The starting design is a 115-residue nanobody modelled against a helical surface of a DUF465 domain-containing protein from Microvirga.

Target sequence: MDDTEFHNDKPPGDLKSAQMYSPNTKPLLQSLLSTLADIDFEYEQAKDKISKSSPDLNLKIRVLEKLKAQHQERRTPYIQQLAILQERMISPR

Starting design: QLQLVESGGGLVQAGGSMRLSCAASRNIDNAYLGWHRQAPGKQRELVAKINVGGTNYADSVKGRFTISRDNTKNTVYLQMNSLKVEDTAVYYCAALLFITLSSYWGQGTQVTVSS

Folding the sequences together gives this model.
């Protein structure tokens, strides 16, 4: 006799959207951002060290170019995960 | 672009307290937020950051410094207690924004601790 609201016709997407902004989603977002920020901080320190350590301009340029490429490679997996979160938080209705 | 403006620095006696503020020109929800410092003749170092589930501090400031934020004012704070001469530095606010995936730095505020 209790058939008032026993079944669920709504798509799971609405629940997942609410769960994305839940306490569990916020810690993941903050962890990814913190890690990416640490990577960027380490890159700035490394650039400063190279700038102060070498009188050879040609060597300095080559090392800085390699450092830049390595930095972009380090960022990539975190950028990819963050981009997925951006798309879900901006796009879904 | 995001602008970060530090304030609240100045001259203080050893053992004293000071509160730094960093005003952001845009929303800082979901941002990484941190304070760094650079003492004369030294490299810039991380002082405090907001991390998942809490905050992290450099060992040299644990128990004396507290980072906090007020998202309604787009502001991050650094409360500094029991200040020592070795805390003398330019203090920089840093942020990495979720929307841009880019890091931003303020221009810094001078803190001078005299004995």
């Amino acid at each position: 006799m209790d058939d008032t609201e026993f079944h669920n016709d709504k798509p799971p997407g609405d629940l997942k959207s609410a769960q994305m902004y839940s306490p569990n989603t916020k810690p993941l977002l903050q962890s990814l951002l913190s890690t990416l920020a640490d990577i960027d901080f380490e890159y700035e320190q490394a650039k400063d060290k190279i700038s102060k350590s070498s009188p050879d301009l040609n060597l300095k340029i080559r090392v800085l170019e390699k450092l830049k490429a390595q930095h972009q490679e380090r960022r990539t997996p975190y950028i990819q995960q963050l981009a997925i979160l951006q798309e879900r938080m901006i796009s879904p209705r | 672009q995001l602008q970060l403006v530090e304030s609240g620095g100045g001259l203080v006696q050893a053992g004293g307290s000071m509160r730094l503020s960093c005003a952001a020109s845009r929303n800082i929800d979901n941002a990484y937020l941190g304070w760094h410092r650079q003492a004369p003749g030294k490299q810039r170092e991380l002082v405090a950051k907001i991390n998942v589930g809490g905050t992290n501090y450099a060992d040299s400031v644990k128990g004396r410094f507290t980072i906090s934020r007020d998202n309604t004012k787009n502001t991050v704070y650094l409360q500094m207690n029991s200040l020592k001469v070795e805390d003398t530095a330019v203090y920089y606010c840093a942020a990495l924004l979720f929307i841009t995936l880019s890091s931003y730095w303020g221009q810094g505020t001078q803190v001078t601790v005299s004995s």

Every structure and binding effect described here is computed rather than measured. Numbering is sequential along each chain and follows no antibody scheme.

In the binder's CDR3, F98 lies among target L29, L33, L82, L85, Q86 and M89, with binder L96 and L101 on adjoining, largely nonpolar surface. CDR1 and CDR2 meet the target between L29 and D38, while framework H36 and W105 rest on target F41. Each step alters the best design so far, called the template.

The first step, D29I, yields a binder predicted to be greatly impaired. Binder D29, in CDR1, has no lasting contact with the target, and the variant cannot be placed reliably, so the contacts do not explain the loss.

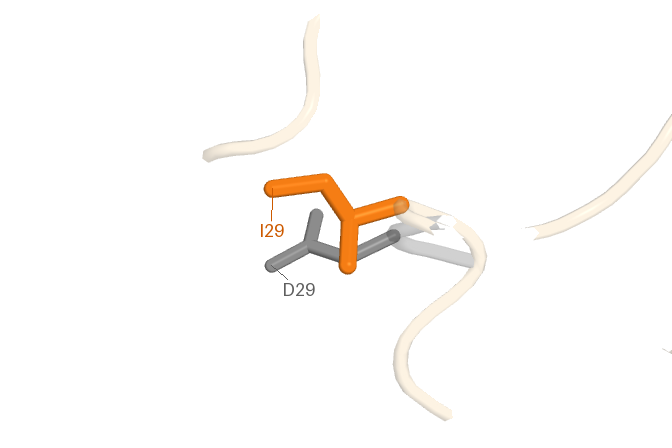
D29I laid onto the earlier pose, with the old side chain gray and the new orange; target residues, blue in close-ups, are too distant to appear. Dashes in these pictures mark polar contacts in a single prediction; a bond that most other predictions lack is treated as absent in the text.

Relative to the template, F98L makes the predicted interaction much weaker. The modelled complex becomes uncertain. Leucine is still hydrophobic but plausibly too small to fill the ring's place among the target's leucines.

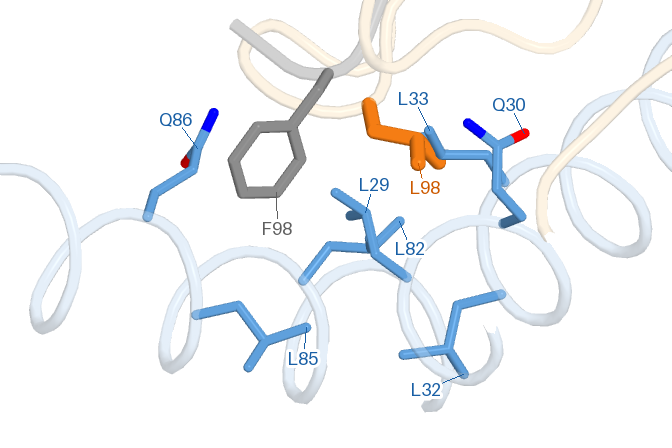
F98L laid onto the earlier pose, near target L29, L33, L82 and L85.

L97F with F98Y is likely a large setback. Binder L97 only grazes target L33, and the variant has no dependable placement. Tyrosine would bring a hydroxyl into mostly nonpolar surroundings, although added bulk at 97 could also be responsible.

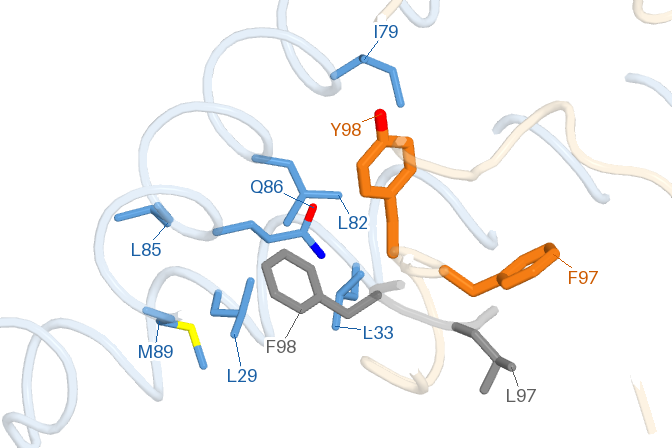
L97F and F98Y, with target L29, L33, L82 and Q86.

Applied to the template, L97I is predicted to disfavor binding. No clear pose emerges, and the marginal old contact with target L33 explains little. Branching nearer the backbone may disturb the shape of CDR3.

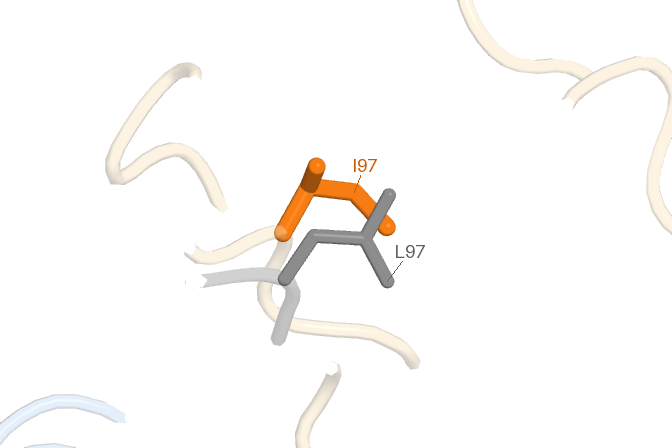
L97I, with no target residue close enough to draw.

With A31Y and V52Q, computed affinity worsens sharply. Binder A31 in CDR1 has no stable partner, while V52 in CDR2 rests against target Q30 and S31. The variant's position is unresolved, and either larger side chain might be hard to accommodate.

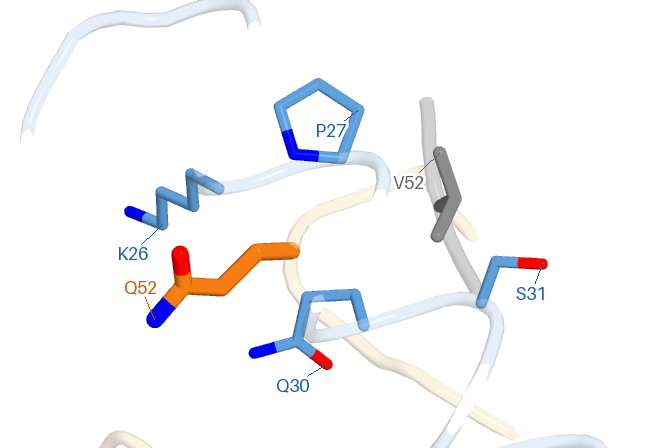
V52Q laid onto the earlier pose, near target K26, Q30 and S31.

Given L96E and S103E, the binder will likely bind far worse. In CDR3, L96 covers target L33, L36 and A37, and S103 hydrogen-bonds to target D40. No reliable complex results, plausibly because one new carboxylate would face nonpolar surface and the other a like charge.

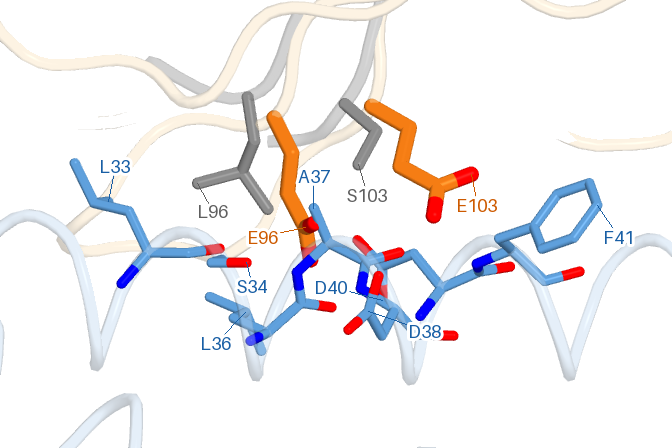
L96E and S103E laid onto the earlier pose, near target L33, L36, A37 and D40.

For F98M with L101Y, the computed verdict is a severely impaired binder. Binder L101 fits against target I79, L82 and Q86, its backbone bonding to R75. The new contacts are uncertain, but losing the ring at 98 and crowding the site at 101 could each hurt.

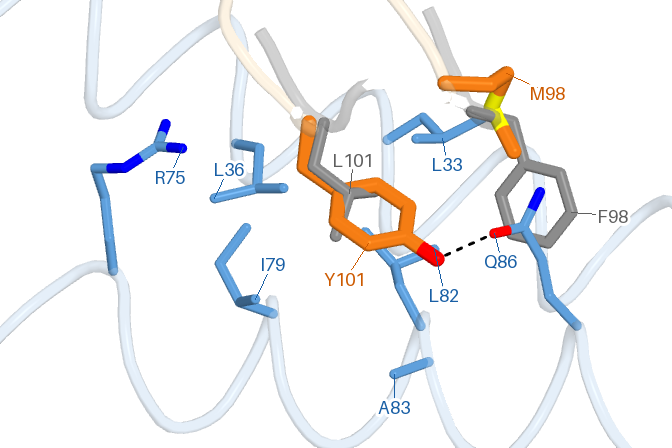
F98M and L101Y, with target L33, R75, I79, L82 and Q86.

Compared with the template, N30D with F98Y weakens the predicted interaction. Both original residues touch target L29, and the variant finds no settled position. A charge or a hydroxyl may be unwelcome beside that leucine.

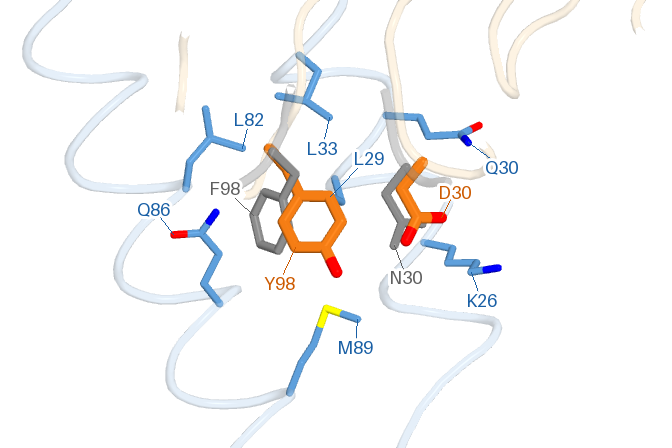
N30D and F98Y, with target L29, L33, L82 and Q86.

N51H with V52L is likely a major setback. In CDR2, N51 brushes target S34 and V52 meets target Q30 and S31. Without a trustworthy model of the variant, a poor fit to this polar patch remains conjecture.

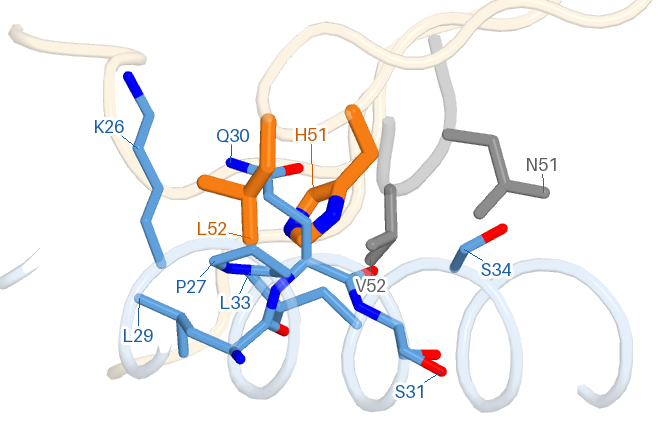
N51H and V52L laid onto the earlier pose, near target Q30, S31 and S34.

Introduced into the template, N51L with V52D is predicted to favor binding. Binder L51 now lies against target Q30 and L33. Binder D52 rests on target K26, forms a salt bridge with it and hydrogen-bonds to Q30, while binder N30 loses target L29. Better packing and charge pairing may both contribute, and both changes are carried forward.

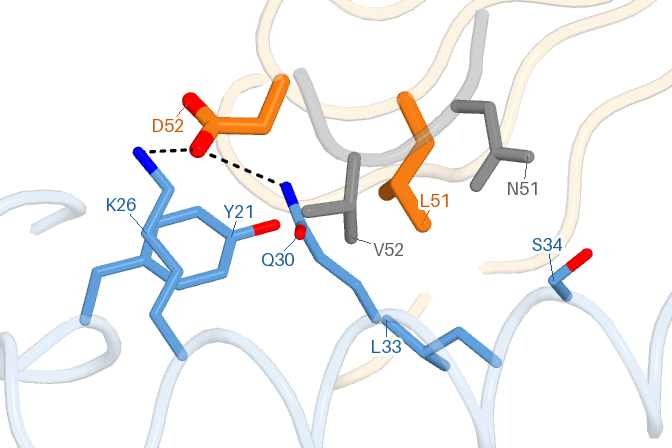
N51L and V52D, with the old binder laid onto the new pose, near target K26, Q30 and L33.

After D29I and Y32V, computed affinity improves. In CDR1, Y32 lay on target S34 and A37, whereas V32 meets L33 and A37, a more hydrophobic match. Binder I29 still has no regular partner, and D52 keeps its salt bridge to target K26 but loses its packing there. D29I alone was harmful, which points toward valine, though that was on another template. Both changes are kept.

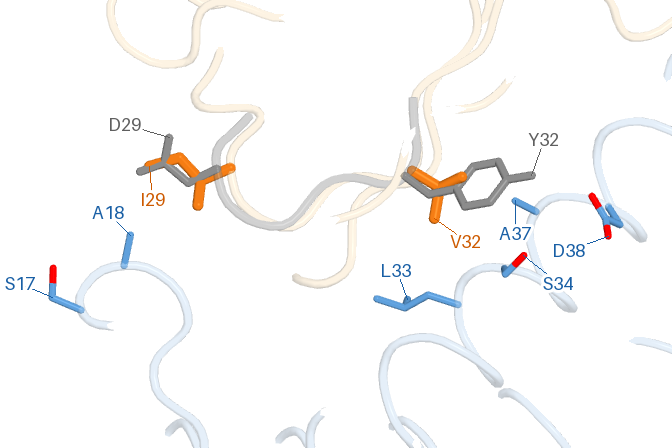
D29I and Y32V, with target L33, S34, A37 and D38.

If the binder receives K49R and I99G, it will likely bind much worse. In CDR2, arginine preserves the lysine's salt bridge to target D38 but not its hydrogen bond to S34. Binder residues 98 and 99 both lose their backbone bonds to target Q86, and F98 leaves target L85, although binder L101 gains target L36. Glycine may loosen CDR3, but its effect is not isolated.

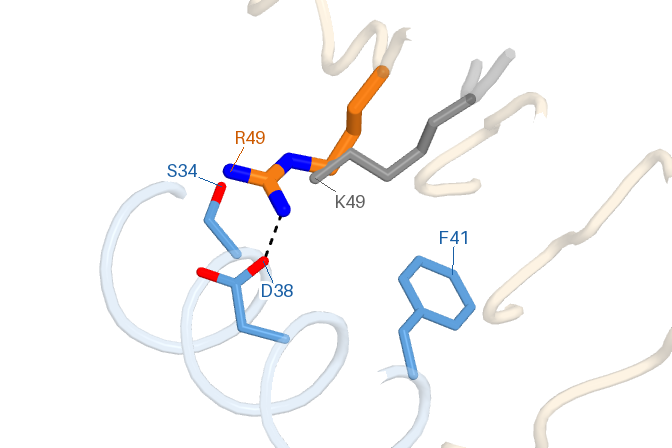
K49R, with target S34, D38 and F41.

F98L, made on the current template, gives a binder predicted to be greatly impaired. Leucine keeps the backbone bond to target Q86, but the ring's broad packing shrinks to L33 alone. Binder D52 also loses its salt bridge to target K26, and binder I99 its bond to Q86, suggesting that the ring steadies the wider interface.

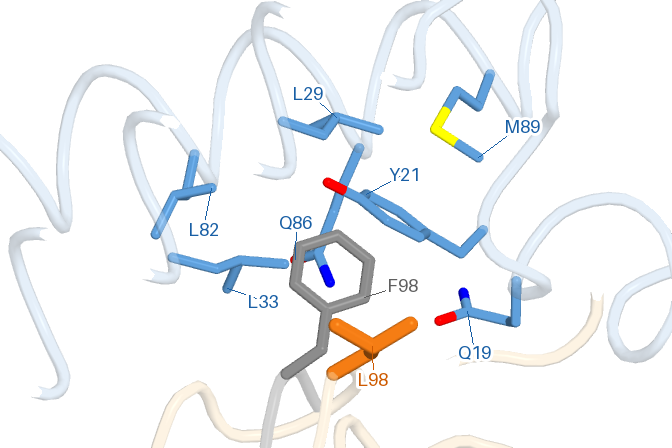
F98L, with target L29, L33, L82, Q86 and M89.

Against the template, K49E makes the modelled interaction far weaker. Binder K49 pairs with target D38 and hydrogen-bonds to S34, whereas the variant has no convincing pose. Reversing the charge probably turns attraction into repulsion.

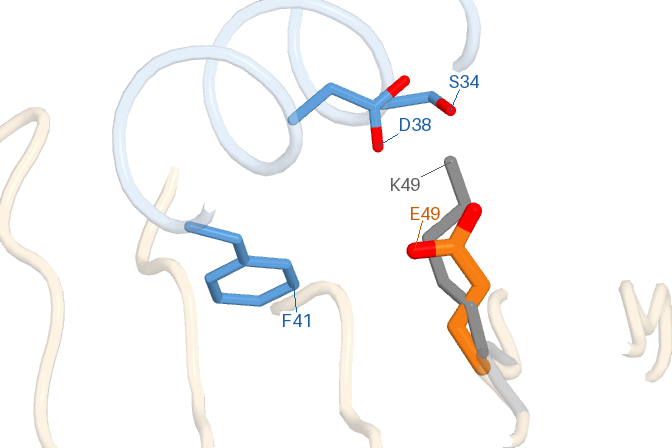
K49E laid onto the earlier pose, near target S34, D38 and F41.

N30I is likely an improvement. In this template, binder N30 only skims target L33, while isoleucine settles against target L29. A nonpolar CDR1 side chain plausibly suits that leucine well enough to outweigh a lost contact between binder A94 and target F41. The change joins the template.

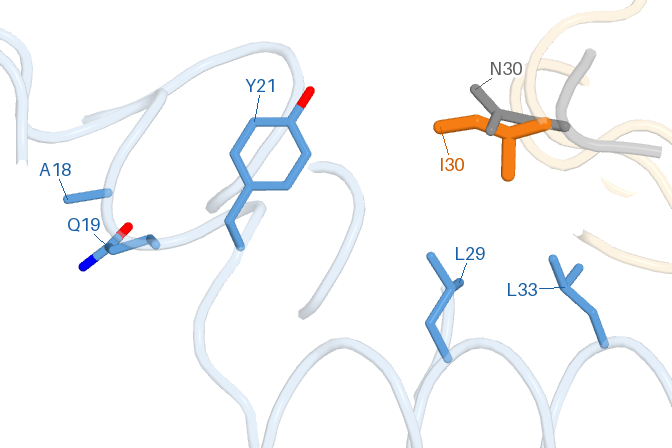
N30I, with target Y21, L29 and L33.

Applied together, L51H and L101Q are predicted to disfavor binding strongly. Binder L51 rests on target Q30, and binder L101 on target I79, L82 and Q86. The variant cannot be positioned with confidence, but more polar side chains may forfeit packing at either site.

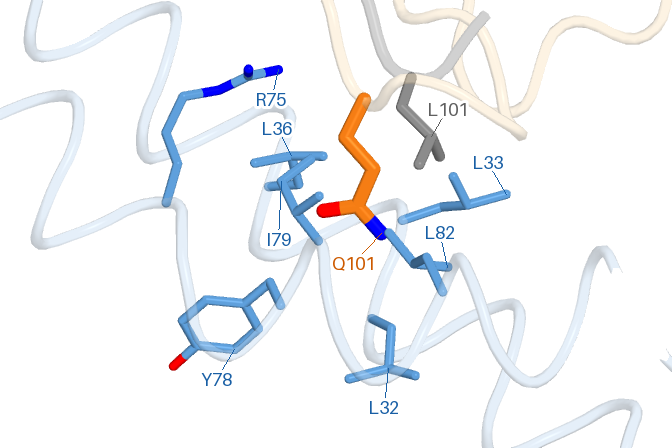
L101Q laid onto the earlier pose, near target R75, I79 and L82.

With L96F and I99P, expected affinity falls steeply. Binder F96 gives up target L33 for D40, while P99 loses target I90 and the backbone bond to Q86. The binder shifts, gaining contacts with target M20, Y21 and F41, but its F98 loses target L85, M89 and its own bond to Q86. Bulk at 96 could be the cause, as could proline, which restricts the backbone and has no amide hydrogen.

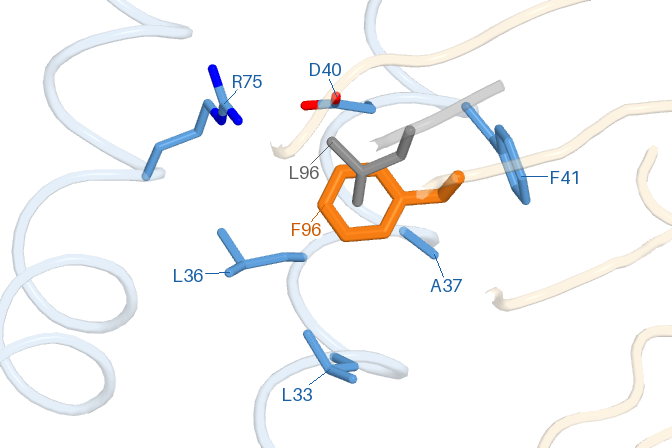
L96F, with target L33, L36, A37 and D40.

If this template is given F98L, it will likely bind far worse. The ring's packing, from target L29 across to M89, gives way to an uncertain pose. The accumulated changes apparently cannot compensate for the smaller side chain.

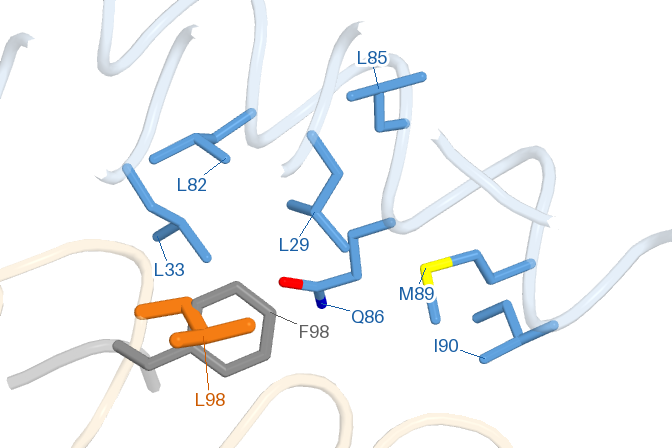
F98L, with target L29, L33, L82, L85 and M89.

The best design carries D29I, N30I, Y32V, N51L and V52D. It is predicted to bind far better than the start, with a confidently modelled interface.

Final design: QLQLVESGGGLVQAGGSMRLSCAASRNIIIAVLGWHRQAPGKQRELVAKILDGGTNYADSVKGRFTISRDNTKNTVYLQMNSLKVEDTAVYYCAALLFITLSSYWGQGTQVTVSS

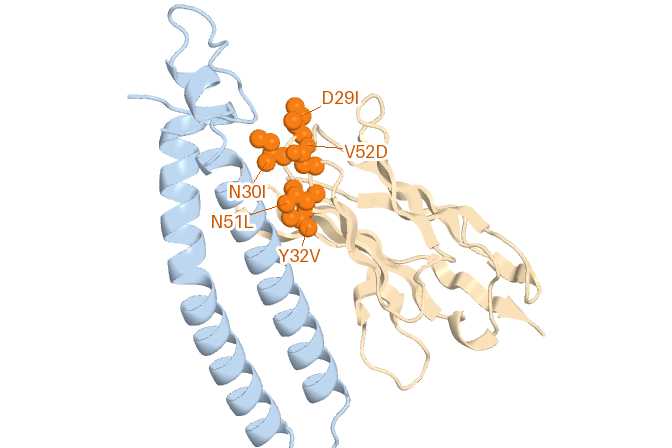
The final complex, with the target pale blue, the binder pale orange and side chains that differ from the start as orange spheres.

The predictions favor a binder that covers this target's leucine-rich surface with a hydrophobic CDR3. Phenylalanine at binder position 98 is the best-supported preference, since leucine fares much worse on every template tried. Leucines at 96 and 101, and an I99 that preserves backbone bonding to target Q86, also appear useful, though they were altered only in pairs. Position 97 prefers leucine to isoleucine. The framework contacts around target F41 persist but were never tested.

Around this core, the models favor isoleucine at binder position 30 and, on paired evidence, valine at 32 and leucine at 51, facing target L29, Q30, L33 and A37. They also favor complementary charges, with binder K49 opposite target D38 and binder D52 opposite target K26. They disfavor an acid at 49 and, less separably, one at 103, polar or bulkier replacements for the CDR3 leucines, tyrosine or methionine at 98, and glycine or proline at 99.